Designing a minibinder for a TetR regulator domain

A leucine lay at the center of this binding site, its greasy side chain reaching out from a helix toward the binder. It belonged to the target, a TetR C-terminal domain-containing transcriptional regulator (Proteobacteria type) from Stagnimonas aquatica. All structures and binding outcomes here were predicted by computer, not measured.

Target sequence: MVVNGCERFLRNVAIPTSIEGDLESTLRAFGLRFFKLFTDPNGVRLMRAIIAEATRFPALAQQFYDNGPKRARQQLAAFFAHCHAGGHMHAPDPDFAAIQFITLMKGHCQFRSLFGLSPLALTITPHAFVEQAVRLFLYGCQPPATPNKKPARSRS

Starting binder: MSDLDEQAARLSGFFGGIKPEHLKILIERARDTDPELFEVAKKVARFNAIRNGDEELLEWLRRQ

Co-folded model of the target and the binder:
């Protein structure tokens, strides 16, 4: 029963298992679906209610995390491990990379949404926000440049 | 119409680990204070109950 619910969630969010076209396009498509989930007014209402009860009912918080966010992060980390091994990105700690990607997609917008404010008071569209966040993430995950780019020493 | 139901199904996937006793607390707190939360929480709970075969929660939800 719980396994079927988790699989339906994973299909609906469409966490990547392979690169489709290129990595940026793959992450932009996923990032937008993920952003819409975390800024959806009904999802935000549920999240606020969970947060309000979490200290009284710690099992609520733990069960929520273990059966949703944790599984999504683990699957995304597996995808980043694959991308790293294939040379498509530099993510030697794929779990850390998954945490950072999710954080960037939520950004300041989830914070504003939890307070009942518009998620994008920053005057950009959801698509532009996700695009910029994905580009920032991938720049930070570029394979290391060759360190021999320093200028040659003078001979005189 | 189907947009709210589709969204509730997606949210049920994401919030699917919440036990019935906790879902009931959320629903009861929302009844008189947040009508929109009350409705979405009931829909999410219904999808969870159907997915889990939880007839007791379905019966409780019918009374809400």
């Amino acid at each position: 029963m719980v396994v079927n619910g988790c699989e339906r969630f994973l299909r609906n969010v469409a966490i990547p298992t392979s690169i489709e076209g290129d990595l940026e396009s793959t992450l932009r498509a996923f990032g937008l679906r993920f952003f819409k989930l975390f800024t959806d007014p009904n999802g935000v209402r549920l999240m606020r209610a969970i947060i309000a009860e979490a200290t009284r009912f710690p099992a609520l918080a733990q069960q929520f995390y273990d059966n949703g966010p944790k599984r999504a992060r683990q699957q995304l980390a597996a995808f980043f491990a694959h991308c790293h091994a294939g040379g498509h990105m530099h993510a030697p700690d794929p779990d850390f990379a998954a945490i950072q990607f999710i954080t960037l997609m939520k950004g300041h917008c989830q914070f504003r949404s939890l307070f009942g404010l518009s998620p994008l008071a920053l005057t950009i569209t959801p698509h532009a926000f996700v695009e910029q966040a994905v580009r920032l993430f991938l720049y930070g995950c570029q394979p290391p440049a060759t360190p021999n780019k320093k200028p040659a020493r003078s001979r005189s | 119409m189907s947009d709210l139901d589709e969204q509730a199904a997606r949210l049920s996937g994401f919030f699917g680990g919440i036990k019935p006793e906790h879902l009931k607390i959320l629903i009861e707190r929302a009844r008189d204070t947040d009508p929109e939360l009350f409705e979405v929480a009931k829909k999410v709970a219904r999808f969870n109950a159907i997915r889990n075969g939880d007839e007791e929660l379905l019966e409780w939800l019918r009374r809400q």

The binder had 64 residues and three helices. Its L11, F15 and L37 surrounded that leucine, target L46, while its E36 and R29 formed salt bridges with target R45 and E53. Each variant added mutations to the parent, the best design so far.

The first variant combined R to S at position 51 with N to I at position 52, and predicted binding held. Both third-helix positions had only grazed the target. S51 now hydrogen-bonded to target R8 and I52 rested against target V2, but without a clear benefit, so the parent stayed.

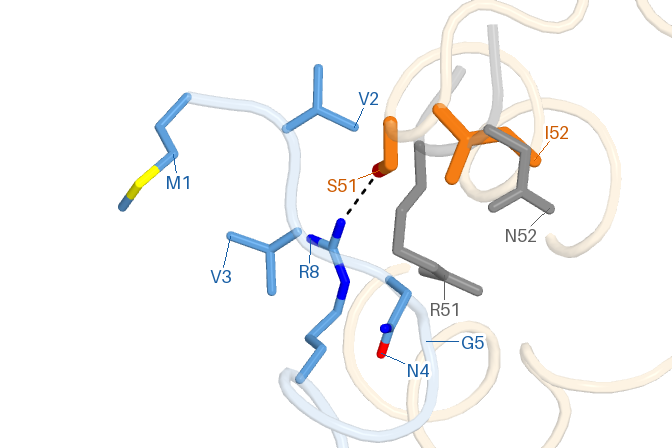
R to S at position 51 and N to I at position 52, with old side chains gray, new ones orange, and target residues including V2 and R8 blue. In every panel, a dashed line is a polar contact in that particular model; a bond that most other predictions lack is treated as absent in the text.

In predicted binding, E to D at position 36 with A to K at position 41 left the binder inferior to the parent. It could not be placed reliably on the target. Aspartate may have been too short to reach target R45, or lysine too large for alanine's place near target L46.

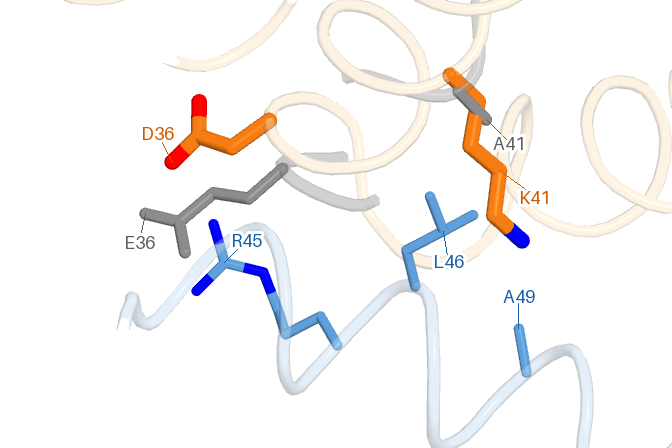
E to D at position 36 and A to K at position 41, beside target R45, L46 and A49.

Introducing F to L at position 14 and L to R at position 37 lowered predicted binding and left the pose uncertain. Binder F14 had nestled among target F9, L37, M47 and F64, and binder L37 against target R45, L46 and A49. Leucine may have underfilled the first site, or arginine been repelled by target R45.

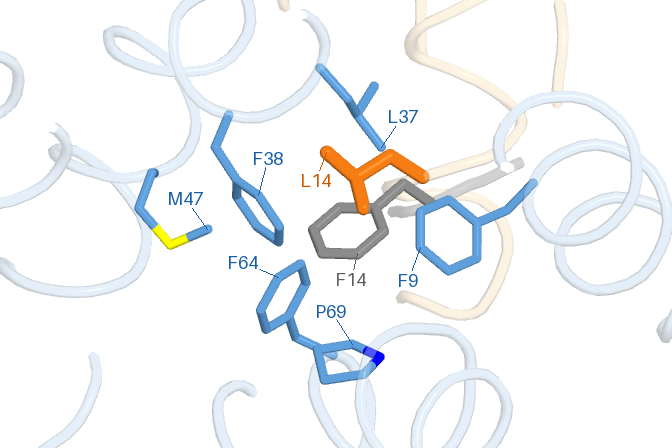
F to L at position 14, among target F9, L37, M47 and F64.

Next came Q to N at position 7, D to N at position 32 and T to S at position 33, and predicted binding improved. Binder Q7 had hydrogen-bonded to target D40, whereas N7 bonded to both D40 and N42. The two loop positions made no lasting contact, suggesting without proving that the shorter amide helped. This became the parent.

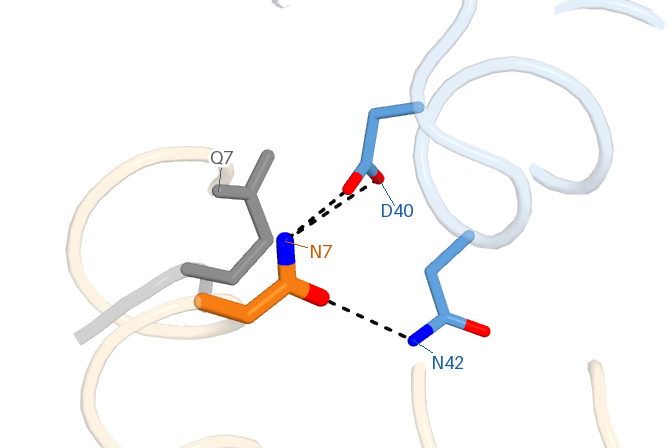
Q to N at position 7, beside target D40 and N42.

For binding the target, S to W at position 12 with L to E at position 37 was predicted to be far inferior to the parent. No reliable pose emerged. Binder S12 had made no regular contact, so the likelier cause was a charge replacing the leucine against target R45 and L46.

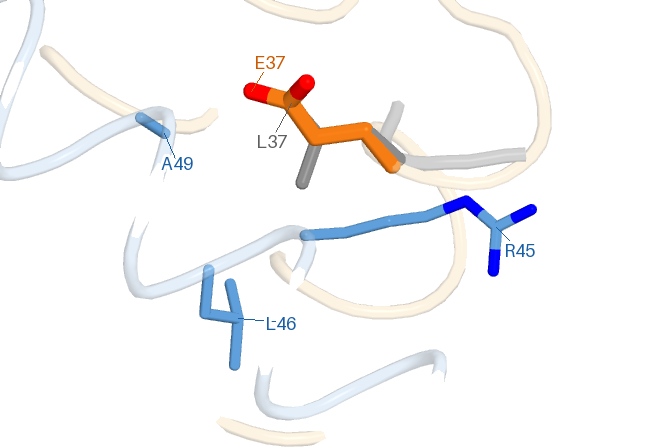
L to E at position 37, beside target R45, L46 and A49.

Introducing G to P at position 13 raised predicted binding. Glycine had only brushed target C6 and F9, while proline lay against target V13. The binder also shifted, bringing its L4 onto target G5, C6 and F9. Proline's nonpolar ring or its restricted backbone may have favored this fit, and it was carried forward.

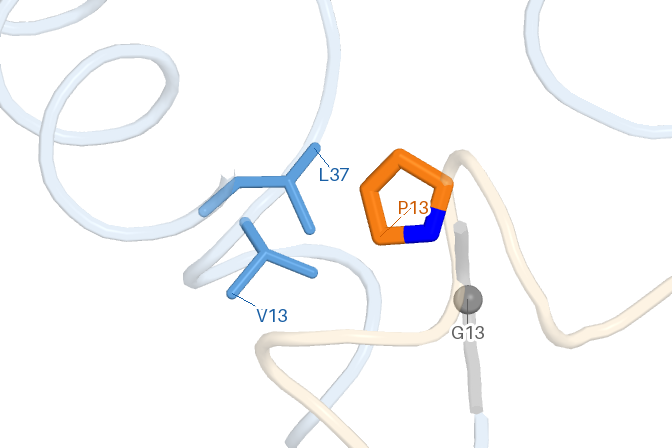
G to P at position 13 near target V13 and L37, with the old binder overlaid on the new pose.

The next pairing was M to G at position 1 and I to R at position 50, and predicted binding worsened. Binder M1 had skimmed target G5, and neither new residue held a contact. Binder L4 came away from the target, but the contacts offered no firm explanation.

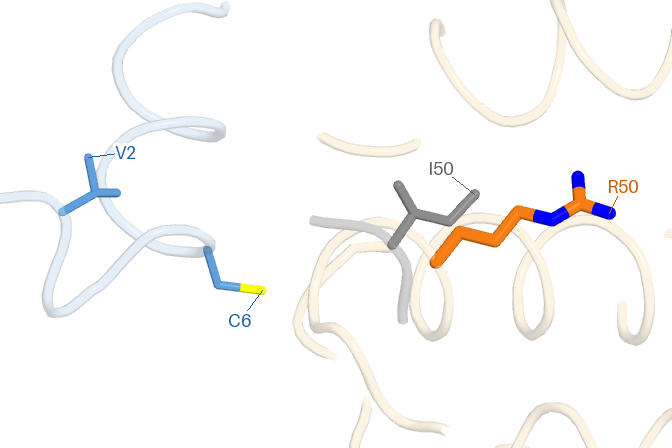
I to R at position 50, shown with target V2 and C6.

In modelled binding, L to M at position 37 with I to H at position 50 put the binder far below the parent, with no dependable pose. Binder I50 had made no persistent contact, so perhaps flexible methionine fitted target R45, L46 and A49 less well than branched leucine.

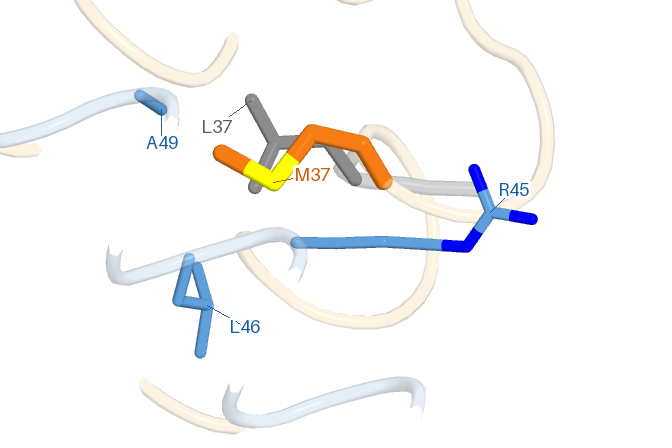
L to M at position 37, beside target R45, L46 and A49.

Introducing L to F at position 26 and F to L at position 47 sharply lowered predicted binding. Binder L26 had touched target A49, and F26 also reached target L46, E53 and L60, while position 47 lost its hold on target L10. Either crowding by the new ring or that loss may have been responsible.

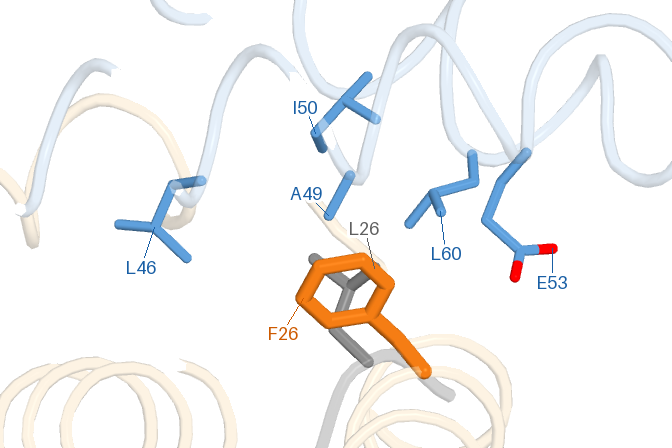
L to F at position 26, among target L46, A49, E53 and L60.

Another variant carried L to V at position 4 and R to Q at position 51, and predicted binding held. The shorter V4 gave up target G5, C6 and F9, while position 51 traded target C6 and L10 for hydrogen bonds to target R8. These changes may have cancelled out or mattered little. The parent was retained.

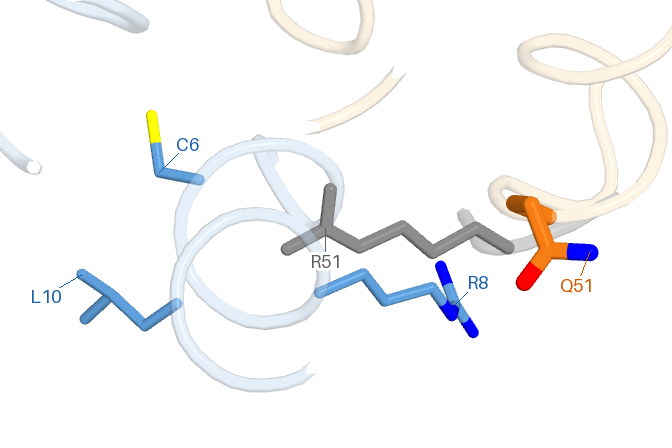
R to Q at position 51, near target C6, R8 and L10.

In terms of predicted binding, F to Y at position 14 with E to Q at position 36 made the binder superior to the parent. Y14 kept an aromatic ring against target L37, F38, F64 and P69, losing target M47 and adding F9 and G68. Q36 gave up the salt bridge but still leaned on target R45 and hydrogen-bonded to target N42. The backbone of binder G17 also bonded to target N67. Both mutations were kept, though their contributions could not be separated.

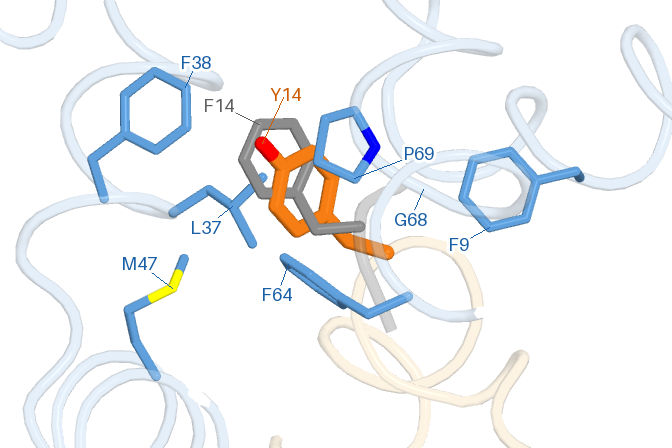
F to Y at position 14, among target L37, F38, F64, G68 and P69.

Introducing I to Y at position 18 and K to Q at position 19 greatly reduced predicted binding, leaving no trustworthy pose. Binder I18 had fitted against target I50, L60 and F64, a hydrophobic patch perhaps too tight for tyrosine. Binder K19 had hydrogen-bonded to target Q63 through backbone, a bond glutamine could in principle preserve.

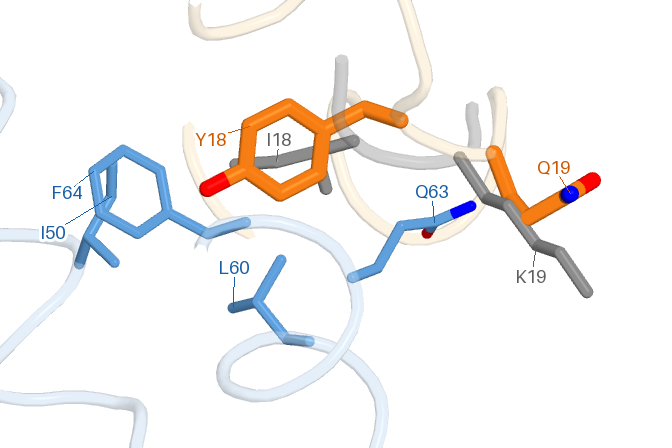
I to Y at position 18 and K to Q at position 19, beside target I50, L60, Q63 and F64.

Then came R to A at position 29 alone, and predicted binding worsened greatly. Arginine had lain against target E53 and formed a salt bridge with it, whereas alanine scarcely reached it. That pairing apparently outweighed any repulsion from nearby target R56. The bond from binder G17 to target N67 also disappeared.

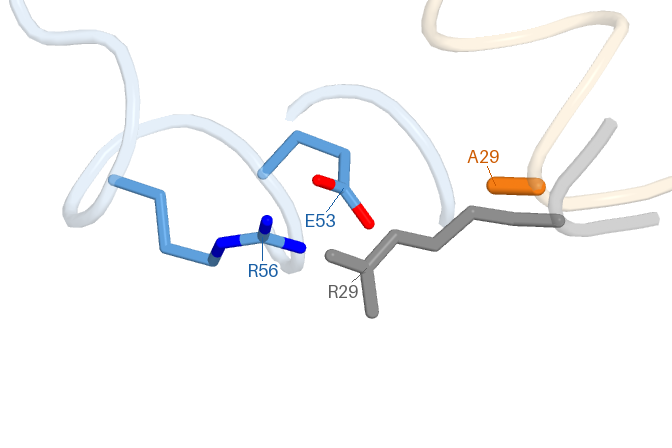
R to A at position 29, beside target E53 and R56.

As for computed binding, S to E at position 12 with V to I at position 40 lifted the binder above the parent. Position 12 still made no regular contact. Isoleucine, one carbon larger than valine, kept target N42 and also reached target L46, plausibly covering it more fully. This became the parent.

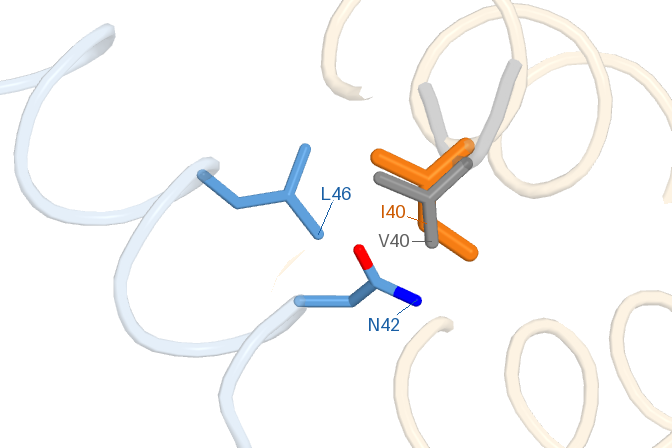
V to I at position 40, beside target N42 and L46.

Introducing E to K at position 6, R to K at position 31 and N to K at position 52 left predicted binding intact. None of these positions consistently touched the target before or after, and the parent stayed.

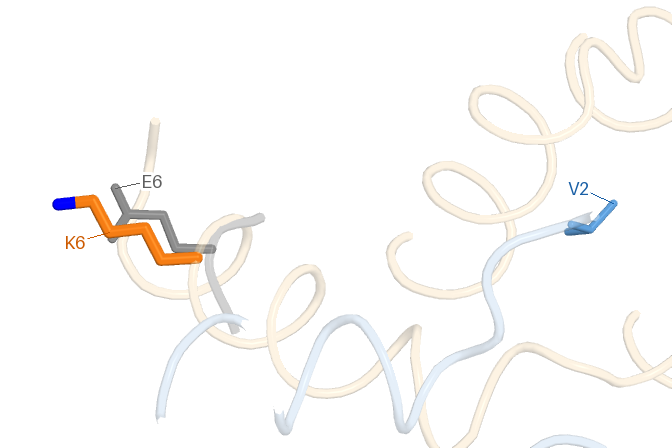
E to K at position 6, shown with target V2.

With L to F at position 37 and A to P at position 41, predicted binding worsened steeply and the pose became uncertain. Phenylalanine may have been too bulky for leucine's place against target R45, L46 and A49, or proline may have distorted the binder's third helix near target L46.

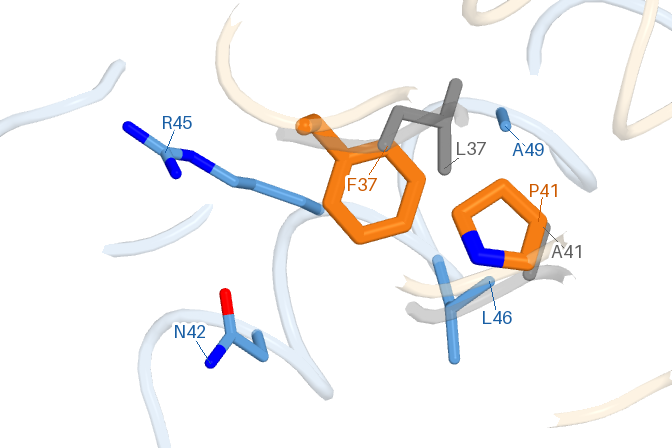
L to F at position 37 and A to P at position 41, beside target N42, R45, L46 and A49.

The best design overall was the variant that added E12 and I40 to the inherited N7, P13, Y14, N32, S33 and Q36. It was predicted to bind far better than the starting binder, with a confidently modelled interface.

Final binder: MSDLDENAARLEPYFGGIKPEHLKILIERARNSDPQLFEIAKKVARFNAIRNGDEELLEWLRRQ

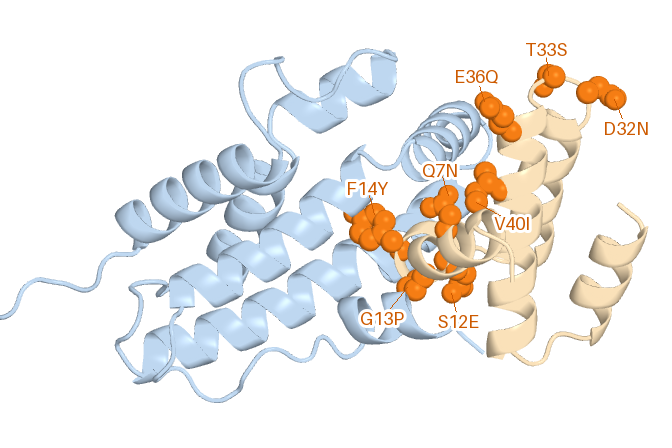
The final complex, with the target pale blue, the binder pale orange and side chains changed from the start as orange spheres.

The predictions favored hydrophobic cover around target L46, supplied by binder L11, F15, L37 and I40. They also favored proline at binder position 13, an aromatic ring at 14 against target F38 and F64, and aliphatic side chains at 18 and 26 near target L60. Around this core, the preferred binder had a short amide at 7 for target D40 and N42, glutamine at 36 beside target R45, and arginine at 29 for target E53. Only P13 and R29 were tested in isolation.

The clearest thing to avoid was stripping away binder R29. Every variant replacing binder L37, whether with a charged, flexible or aromatic residue, also fared worse, though each carried a second mutation. With the same caveat, the predictions favored keeping large rings out of positions 18 and 26, and leaving a small, helix-friendly alanine at 41.